# Designing an antibody Fv against a Paenibacillus phage head-tail adapter protein

Target, the phage head-tail adapter protein from Paenibacillus (possibly one domain of it): MRLNHLITLIGTTSDSNAMGDAILNLAQRETHAARNSVRQSEMYQAVGSGLKPEIMFTVRETEYAGETKLKYEGKTYQIIRSYQRPDRMTELICTGLVNGGI

Starting Fv, numbered sequentially along each chain: VH: EVQLQQSGPELVKPGASVKISCKASGYTFTNSYMNWVKQSPEKSLEWIGEMKPRNGKATYNQNFKAKATLTVDQSSSTAYMQLKSLTSEDSAVYYCARLQPLSEYDPGYAMDVWGTGTTVTVSS VL: DIQMTQSPASLSASVGATVTITCRTSENTYNRLAWYQQRQGKSPQLLVYAASNLLDGVPSRFSGSGSGTQYSLKINSLQSEDVARYYCQHDYGLPETFGGGTQLEIK

Predicted complex (target, then binder):
């Protein structure tokens, strides 16, 4: 497996202004990933949730901070599940956003 | 100059416990993992487990779950391994080792820096 | 557990020779394989990571190769300072395991 694809993990961060108020910012961070087909068992589990897995990415576990969305090749995906592997990798099970990445 | 300085040799009796320290310097302690390895007198190497200093979580080789406890003190950049209920089979050299990825594209990790080693001798 | 079979267990060769140490794995490790050198009385030192990547500062006479279940460490132009014990190790799954080691001597 090689980490020869780029994905952008999309999350939020909190800052404070000069008044001390919390400000939420959209944080985007590129990372290297492997791209894989979704396993049959993931397709099976998704039937109960109504979400259709389309693609899986594998990243180093230190690169994933619990983000719920990512971009890949101009498309926004929702991260619907993540799995920590014993080899220090994290699998991200993704679905395409039906209405354009809301 | 990344360095992992381990505590000195231990001579102990069967049934005792020991706690080995591994002080890290020259890098950001929380950016990598700390592994522990046993080297028997026969020179075989066994992976004991891994400490993730950022969150204090440890993962163990099943063969060492009842033997070893891994802890960390982030403020002093020091990892610890406690070995309990010692027997002569525990006489060995114990190493800490920094584990990290060394390539952007290859997913593998390697132990790129090893500690100075701690000899534990369990005498009857 | 992934079993690591290292061969030969020991070898002796002259300065200037080329030697090869092999590591067989019980299942595919997907190039998640490292090589370490341990000189007498010293800690192990990393030579090769991800099967074939030479760590910076390691002499270019060392090289790693292989894939799947069979990997090799090659030492060209053997030097007297290469007297050591060599280990392979995988990091593909838990537990990580090491080969039994190869003791290299100069005759």
């Amino acid at each position: 497996m090689r980490l020869n694809h780029l994905i952008t993990l999309i999350g939020t961060t909190s800052d404070s202004n000069a008044m001390g108020d919390a400000i939420l910012n959209l944080a985007q961070r590129e990372t290297h990933a492997a791209r894989n087909s979704v396993r049959q068992s993931e397709m099976y589990q998704a039937v109960g949730s109504g979400l259709k897995p389309e693609i899986m990415f594998t990243v180093r576990e230190t690169e994933y901070a619990g983000e719920t969305k990512l971009k890949y090749e101009g498309k926004t995906y929702q991260i619907i599940r993540s799995y920590q592997r014993p080899d220090r990798m994290t699998e991200l099970i993704c679905t395409g956003l039906v209405n354009g990445g809301i | 100059e990344v360095q992992l300085q381990q505590s000195g040799p231990e001579l102990v009796k069967p049934g005792a416990s020991v706690k080995i320290s591994c002080k890290a310097s020259g890098y950001t302690f929380t950016n990598s993992y700390m592994n522990w390895v046993k080297q028997s007198p026969e020179k075989s190497l066994e992976w004991i487990g891994e400490m993730k200093p950022r969150n204090g979580k440890a993962t163990y080789n099943q063969n060492f779950k009842a033997k070893a406890t891994l802890t960390v003190d982030q403020s002093s950049s020091t990892a610890y391994m406690q070995l309990k209920s010692l027997t002569s089979e525990d006489s060995a050299v114990y190493y800490c080792a920094r584990l990290q990825p060394l390539s952007e594209y290859d997913p593998g990790y390697a132990m790129d820096v090893w500690g100075t080693g701690t000899t534990v001798t369990v005498s009857s | 557990d992934i079993q690591m079979t290292q061969s030969p267990a020991s070898l002796s060769a002259s300065v200037g020779a080329t030697v090869t140490i092999t590591c067989r794995t019980s299942e595919n490790t997907y190039n998640r394989l490292a090589w370490y050198q341990q000189r007498q009385g010293k800690s192990p030192q990393l030579l090769v990571y991800a099967a074939s990547n030479l760590l910076d500062g390691v002499p270019s006479r060392f090289s790693g190769s292989g894939s799947g279940t069979q990997y090799s460490l090659k030492i060209n132009s053997l030097q007297s300072e290469d007297v050591a014990r060599y280990y392979c190790q995988h990091d593909y799954g838990l537990p990580e395991t090491f080969g039994g080691g190869t003791q290299l001597e100069i005759k």

Every structure and binding verdict here comes from prediction, and none has been measured.

## The CDR3 loops and heavy-chain CDR2

Problem 1. With the starting Fv as the parent sequence, what do heavy-chain S103T and Y105V do?

Solution. The mutant is less likely to bind, by the model, and is dropped. Both positions keep their backbone hydrogen bonds, 103 to target Arg60 and 105 to target Leu3, but Val105 rests on Leu3 where tyrosine lay against target His32. Heavy-chain Tyr109 gains contacts with target Glu61 and Thr62, while light-chain Leu94 leaves target Pro86. The lost packing may outweigh the gains.

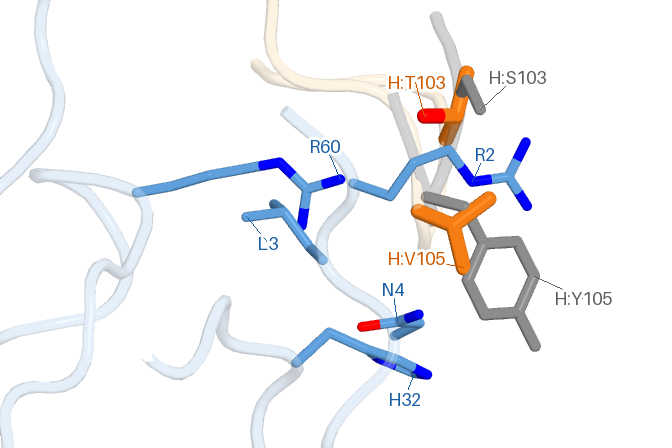
Heavy-chain Y105V and S103T near target Leu3, His32 and Arg60, with old side chains gray, new ones orange and target residues blue. Here and below, any dashes link polar atoms that lie close in one sampled model; the text follows the consensus of the predictions, so the two can differ.

Problem 2. How do heavy-chain Y105L and Y109D fare with light-chain L94V?

Solution. The model finds this mutant more likely to bind, and it becomes the parent sequence. Heavy-chain Tyr109 lay against target Arg88 and hydrogen-bonded to its backbone; Asp109 instead forms salt bridges with both target Arg60 and Arg88. Heavy-chain Leu105 keeps the contacts with target Leu3 and His32 and adds packing against Arg2. Light-chain Val94 only grazes target Pro86, where leucine packed.

Target Arg88 also gains a salt bridge to light-chain Asp91, though it now sits near the like charge of light-chain Arg32. Pairing the target's arginines with carboxylates plausibly helps, but no substitution is tested alone.

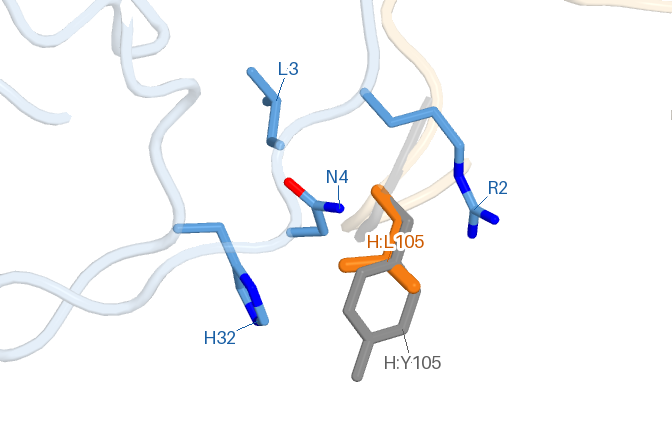
Heavy-chain Y105L beside target Arg2, Leu3 and His32.

Problem 3. What follows from heavy-chain R54Y and P107R?

Solution. Binding becomes far less likely in the model. In the parent sequence, heavy-chain Arg54 hardly reaches target Thr62, while Pro107 sits against target Met1 and Leu3. The mutant cannot be placed reliably, so its contacts are unknown. A long, charged arginine may be a poor partner for those two hydrophobic residues.

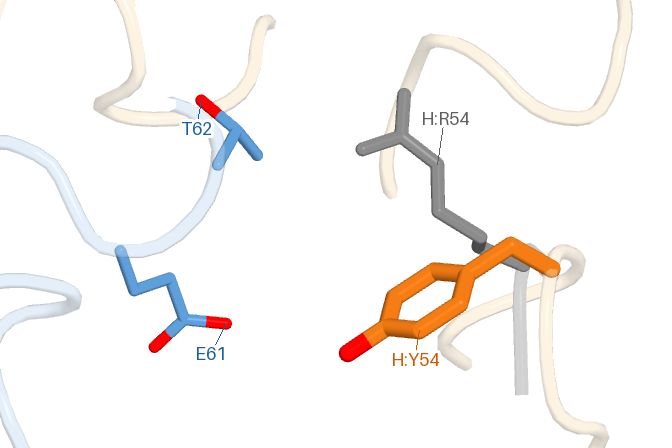
Heavy-chain R54Y, overlaid on the parent pose, near target Glu61 and Thr62.

Problem 4. What is the effect of light-chain G93R and V94I?

Solution. This pair is much less likely to bind, by the model. Light-chain Gly93 has no lasting target contact, and Val94 merely brushes target Pro86. Such sparse contacts do not explain the loss, and the mutant yields no dependable structure.

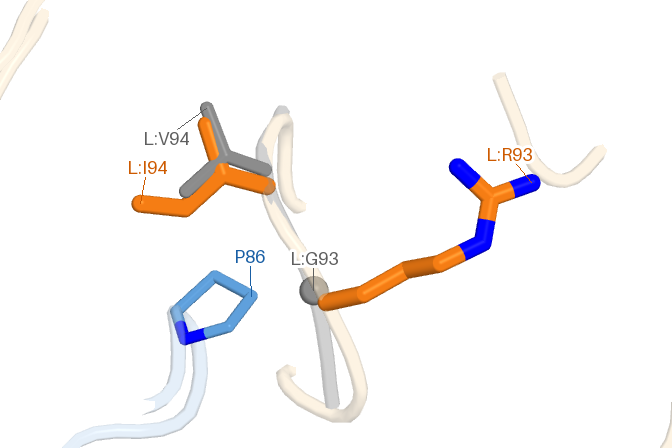
Light-chain V94I and G93R, overlaid on the parent pose, near target Pro86.

Problem 5. How does the model treat heavy-chain L99I and E104D?

Solution. It rates the mutant far less likely to bind and finds no convincing placement. Heavy-chain Leu99 lies against target Arg88 in the parent sequence, and Glu104 both touches and hydrogen-bonds to target His32. Each substitution preserves chemical character, so the cause may be geometric: isoleucine branches nearer the backbone, and aspartate has less reach.

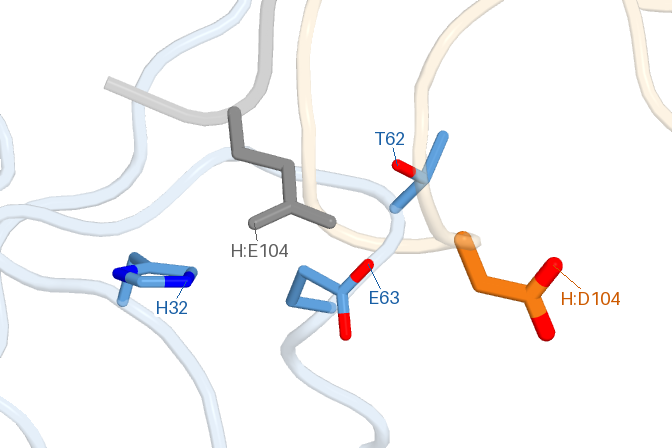
Heavy-chain E104D, superimposed on the parent pose, with target His32, Thr62 and Glu63.

## Around target Glu61, Asp87 and Arg88

Problem 6. What happens with heavy-chain Y33N and E50Q plus light-chain Y92W?

Solution. The modelled chance of binding falls sharply, and the Fv shifts. Heavy-chain Tyr33 hydrogen-bonded to target Glu61 and packed against Glu61 and Arg88; Asn33 engages target Thr62 instead. Heavy-chain Gln50 lacks glutamate's salt bridge to Arg88. Light-chain Trp92 packs against target Asp87, which tyrosine only skimmed.

New contacts to target Arg29, Glu61 and Thr62 appear elsewhere, but heavy-chain Leu99, Pro107 and Asp109 lose their contacts with target Arg88, Leu3 and Arg60, respectively. The gains apparently cannot replace the network around the arginines.

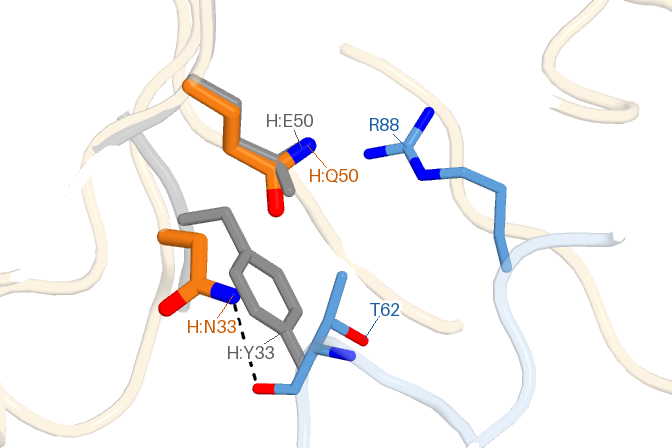
Heavy-chain Y33N and E50Q near target Thr62 and Arg88, with the parent Fv laid onto the new pose.

Problem 7. What if heavy-chain Y33N is paired with D109S?

Solution. By the model, this mutant is far less likely to bind, and its position is uncertain. Serine cannot supply the salt bridges from heavy-chain Asp109 to target Arg60 and Arg88, and asparagine lacks the ring that lay against target Glu61 and Arg88. Either loss could be responsible.

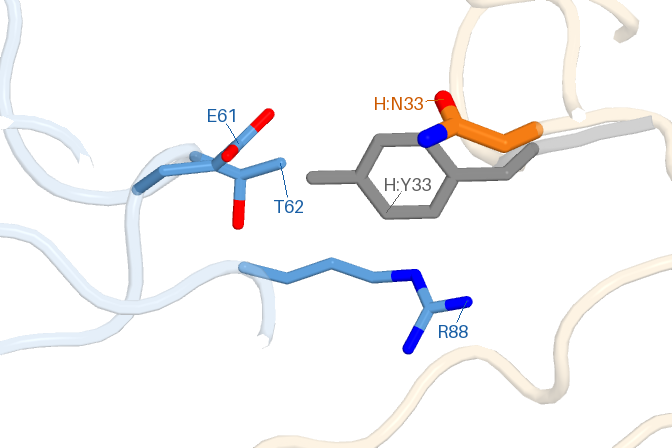
Heavy-chain Y33N, overlaid on the parent pose, with target Glu61, Thr62 and Arg88.

Problem 8. How do heavy-chain S103Q and P107L combine with light-chain R32K?

Solution. Together they make predicted binding much less likely, leaving no trustworthy contacts to compare. In the parent sequence, heavy-chain Ser103 bonds through its backbone to target Arg60, and Pro107 touches target Met1 and Leu3. Light-chain Arg32 holds target Asp87 by a salt bridge, packing and a hydrogen bond to its backbone. Lysine keeps the charge but may not reproduce the bonding of arginine's flat guanidinium group.

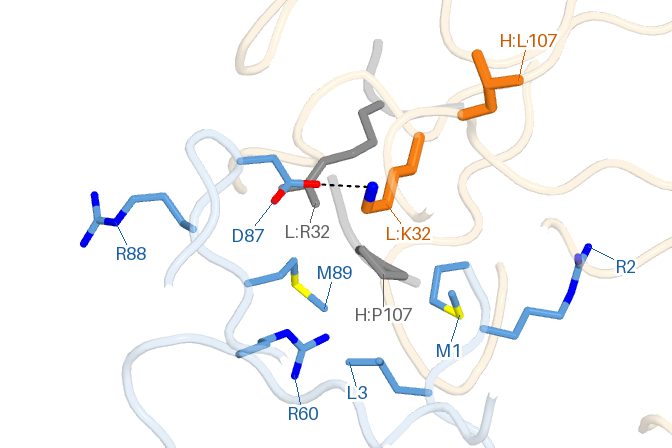
Light-chain R32K and heavy-chain P107L with target Met1, Leu3, Asp87 and Arg88.

Problem 9. What comes of heavy-chain Y33Q with D109S?

Solution. The mutant is far less likely to bind, according to the model, and has no reliable pose. Glutamine is longer than the asparagine of mutant 7 but still offers no ring to target Glu61 and Arg88. Both mutants also remove the charge of heavy-chain Asp109, so the two effects cannot be separated.

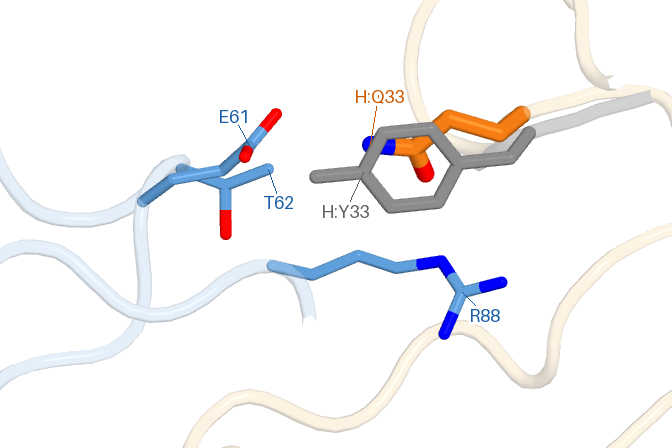
Heavy-chain Y33Q, superimposed on the parent pose, near target Glu61, Thr62 and Arg88.

Problem 10. What do heavy-chain S103Q and light-chain D91N do?

Solution. They leave the Fv much less likely to bind in the model. Heavy-chain Gln103 retains the backbone bond to target Arg60, but light-chain Asn91 only grazes target Asp87 and Arg88, forfeiting the salt bridge to Arg88. Despite new hydrogen bonds to target Thr62 and Arg60, the heavy chain loses packing against target Arg2 and Leu3, and light-chain Arg32 loses its bond to the Asp87 backbone. The missing charge is a plausible cause, though S103Q is not cleared.

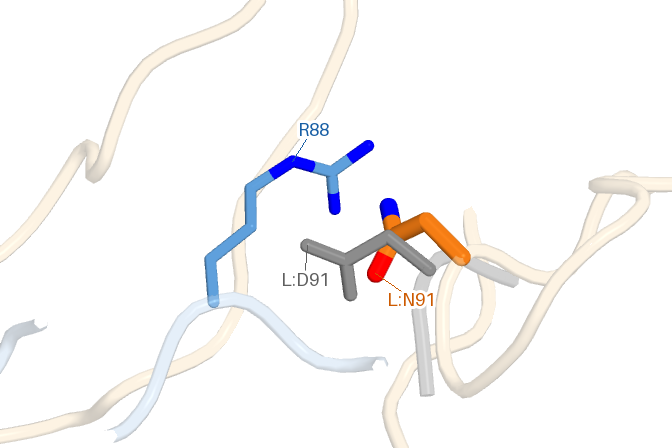
Light-chain D91N beside target Arg88.

## The target's N-terminus and His32

Problem 11. How do heavy-chain L99Q and L105H fare?

Solution. The model judges binding far less likely and cannot settle on a complex. Heavy-chain Leu99 packed against target Arg88, and Leu105 against target Arg2 and His32. Arginine offers a hydrocarbon stem and a flat face as well as a charge, and polar replacements may cover these less well.

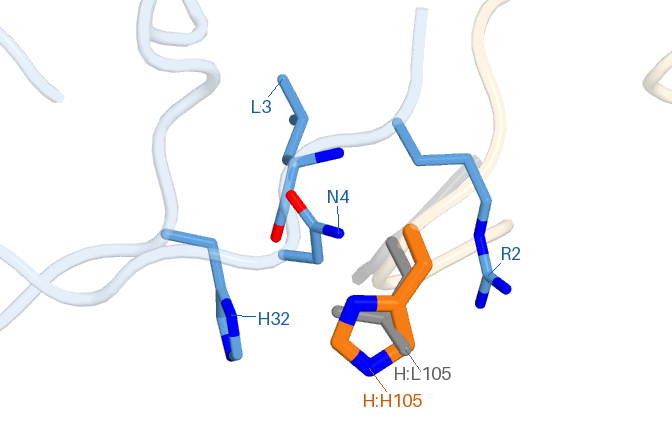
Heavy-chain L105H, overlaid on the parent pose, with target Arg2, Leu3 and His32.

Problem 12. What about heavy-chain L99V and L105F?

Solution. This mutant, too, is far less likely to bind by the model, with its contacts unresolved. Both positions stay hydrophobic, so polarity alone cannot account for both results. Valine may fit poorly beside target Arg88, or phenylalanine beside target Arg2 and His32.

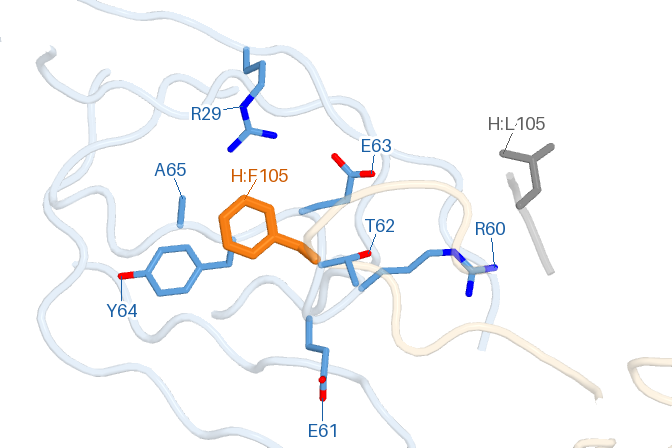
Heavy-chain L105F, laid onto the parent pose, with target Arg29 and Arg60 through Ala65.

Problem 13. What is the effect of heavy-chain P107V with light-chain Y92N?

Solution. Binding is more likely, by the model, and both substitutions join the parent sequence. Heavy-chain Val107 keeps proline's packing against target Met1 and Leu3, adds target Met89, and forms a backbone-to-backbone hydrogen bond with Met1. Unlike proline, valine has a backbone NH and no constraining ring, which may permit this arrangement.

Light-chain Asn92 makes no lasting contact where tyrosine brushed target Arg85 and Asp87, while light-chain Tyr30 gains packing and a backbone bond with target Met1. Closer engagement of the N-terminus probably helps, though either substitution could contribute.

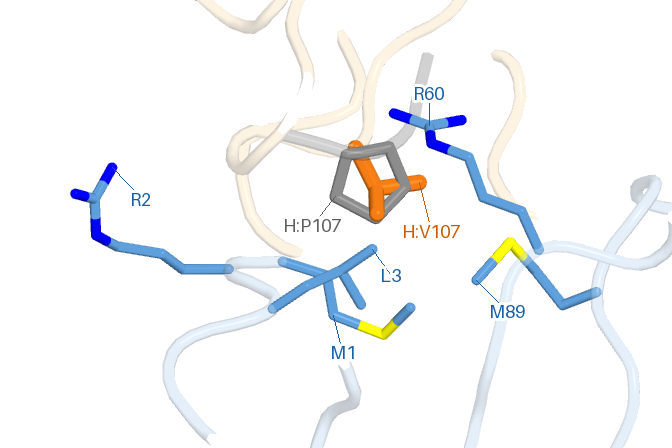
Heavy-chain P107V among target Met1, Leu3 and Met89.

Problem 14. What follows from heavy-chain Y33T and L105Y with light-chain Y30V?

Solution. The predicted likelihood of binding drops steeply, and no dependable pose emerges. Two rings are removed: heavy-chain Tyr33 from target Glu61 and Arg88, and light-chain Tyr30 from target Met1. Heavy-chain position 105 returns to the tyrosine that sat against target His32 at the start, so the lost rings seem the likelier cause.

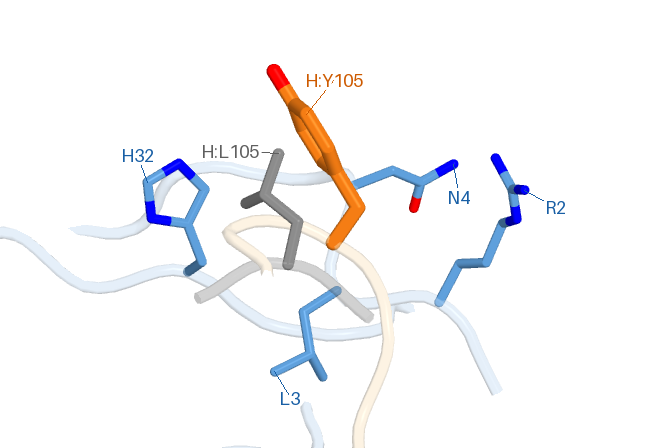
Heavy-chain L105Y near target Arg2, Leu3 and His32.

Problem 15. How does the Fv respond to heavy-chain K52N, P101G and V107L?

Solution. It is far less likely to bind in the model, and it docks differently. Heavy-chain Asn52 hydrogen-bonds to target Glu63, replacing lysine's salt bridge to Glu61. Heavy-chain Gly101 skims target Met1 and Arg2, whereas proline packed against Arg60. Heavy-chain Leu107 keeps only a faint touch on Met1. A lost charge pair and a more flexible loop may both destabilize the original pose.

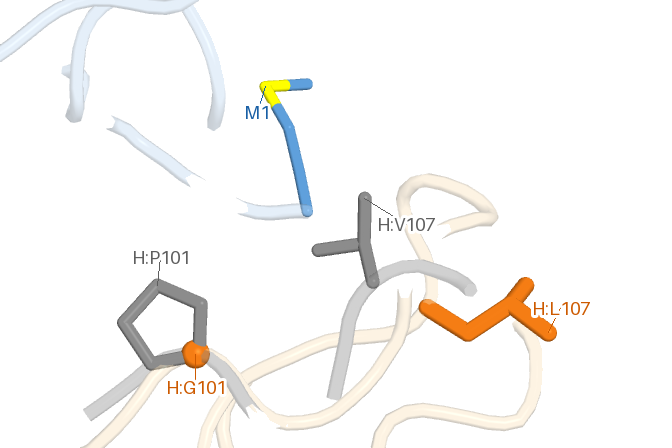
Heavy-chain V107L and P101G near target Met1, with the parent Fv laid onto the new pose.

Problem 16. What happens with heavy-chain L99Q and V107Q?

Solution. By the model, binding is much less likely, and the new contacts cannot be read. Polar amides replace the hydrocarbon that heavy-chain Leu99 presented to target Arg88 and Val107 to target Met1, Leu3 and Met89. Glutamine may be too long or too polar for the latter patch.

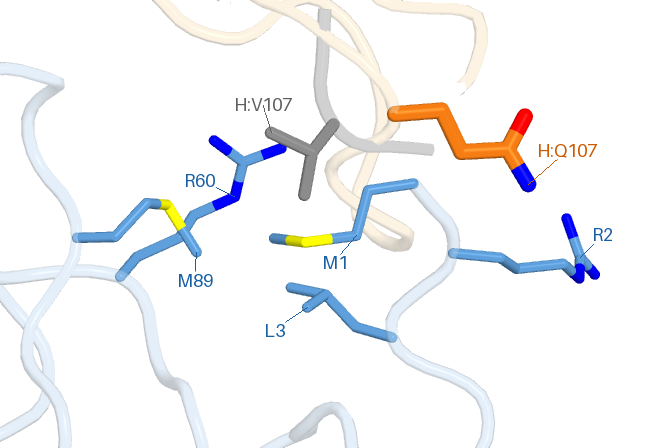
Heavy-chain V107Q, overlaid on the parent pose, with target Met1, Leu3 and Met89.

Problem 17. What do heavy-chain V107L and light-chain G93R do together?

Solution. They give a mutant that the model considers far less likely to bind and cannot place securely. Leucine may be too bulky where heavy-chain Val107 meets target Met1, Leu3 and Met89, consistent with mutants 8 and 15. However, light-chain Gly93, which only brushes target Asp87, also becomes arginine in mutant 4, so both substitutions remain suspects.

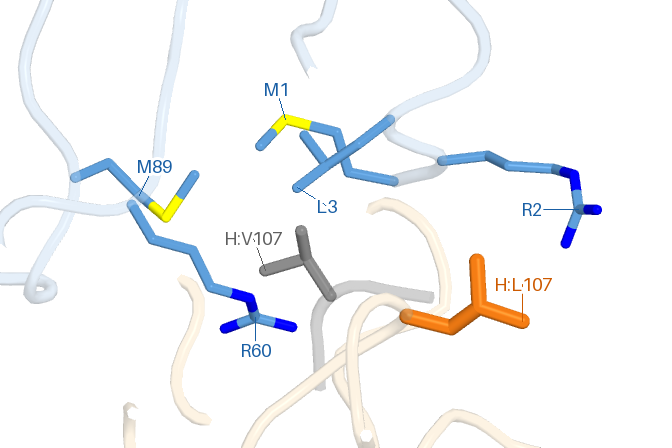
Heavy-chain V107L, superimposed on the parent pose, near target Met1, Leu3 and Met89.

Problem 18. How do heavy-chain Y33M, L99G and E104I fare?

Solution. The mutant is less likely to bind, by the model, and the parent sequence stands. Heavy-chain Met33 still packs against target Arg88 but loses Glu61. Heavy-chain Gly99 gives up the Arg88 contact, and Ile104 rests on target His32 without glutamate's hydrogen bond. These losses probably explain the decline. Yet it is milder than in other mutants at 33 or 99, so missing Tyr33 or Leu99 contacts alone seem insufficient to explain those larger drops.

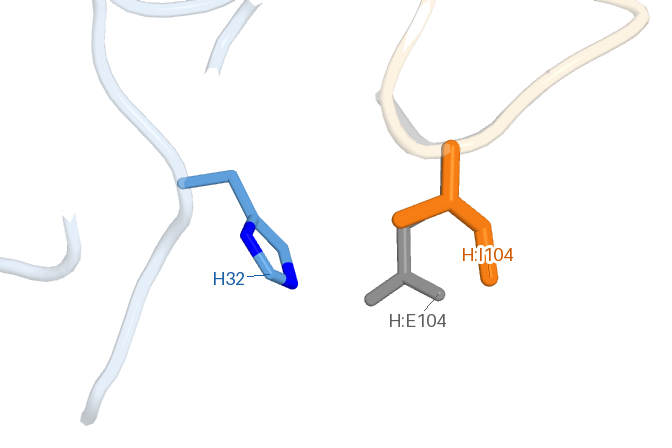
Heavy-chain E104I beside target His32.

## The whole interface

The best design is mutant 13, carrying heavy-chain Y105L, P107V and Y109D with light-chain Y92N and L94V. By the model, it is far more likely to bind than the starting Fv, and its interface is predicted with moderate confidence.

Final sequence: VH: EVQLQQSGPELVKPGASVKISCKASGYTFTNSYMNWVKQSPEKSLEWIGEMKPRNGKATYNQNFKAKATLTVDQSSSTAYMQLKSLTSEDSAVYYCARLQPLSELDVGDAMDVWGTGTTVTVSS VL: DIQMTQSPASLSASVGATVTITCRTSENTYNRLAWYQQRQGKSPQLLVYAASNLLDGVPSRFSGSGSGTQYSLKINSLQSEDVARYYCQHDNGVPETFGGGTQLEIK

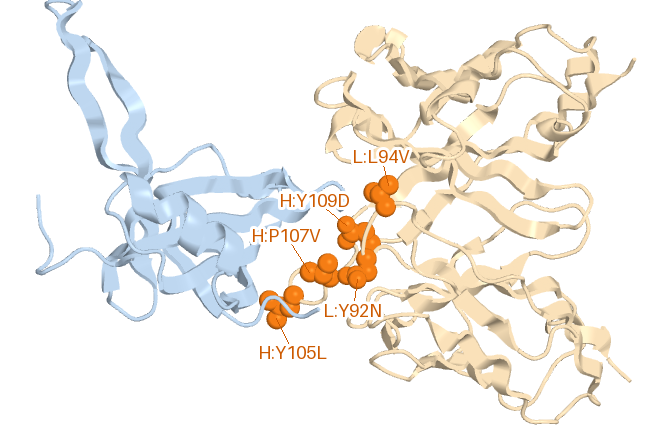
The final complex, with the target pale blue, the binder pale orange and side chains that differ from the start as orange spheres.

The predictions favor acidic side chains around target Arg88: heavy-chain Glu50 and Asp109, and light-chain Asp91 and Glu96. Asp109 also reaches target Arg60, and heavy-chain Asp106 pairs with target Arg2. The target's acids take basic partners, heavy-chain Lys52 for Glu61 and light-chain Arg32 for Asp87.

They also favor closely fitted packing. On the heavy chain, that means Tyr33 and Leu99 against target Arg88, Pro101 against Arg60, Glu104 and Leu105 against His32, and a compact valine at 107 against Met1, Leu3 and Met89. Backbone bonds from heavy-chain 105 and 107 and light-chain Tyr30 hold the target's N-terminus.

The predictions disfavor neutralizing the acids around target Arg88, small polar residues at heavy-chain 33, longer side chains at heavy-chain 107, and arginine at light-chain 93. Because every mutant combines substitutions, each of these preferences is an inference.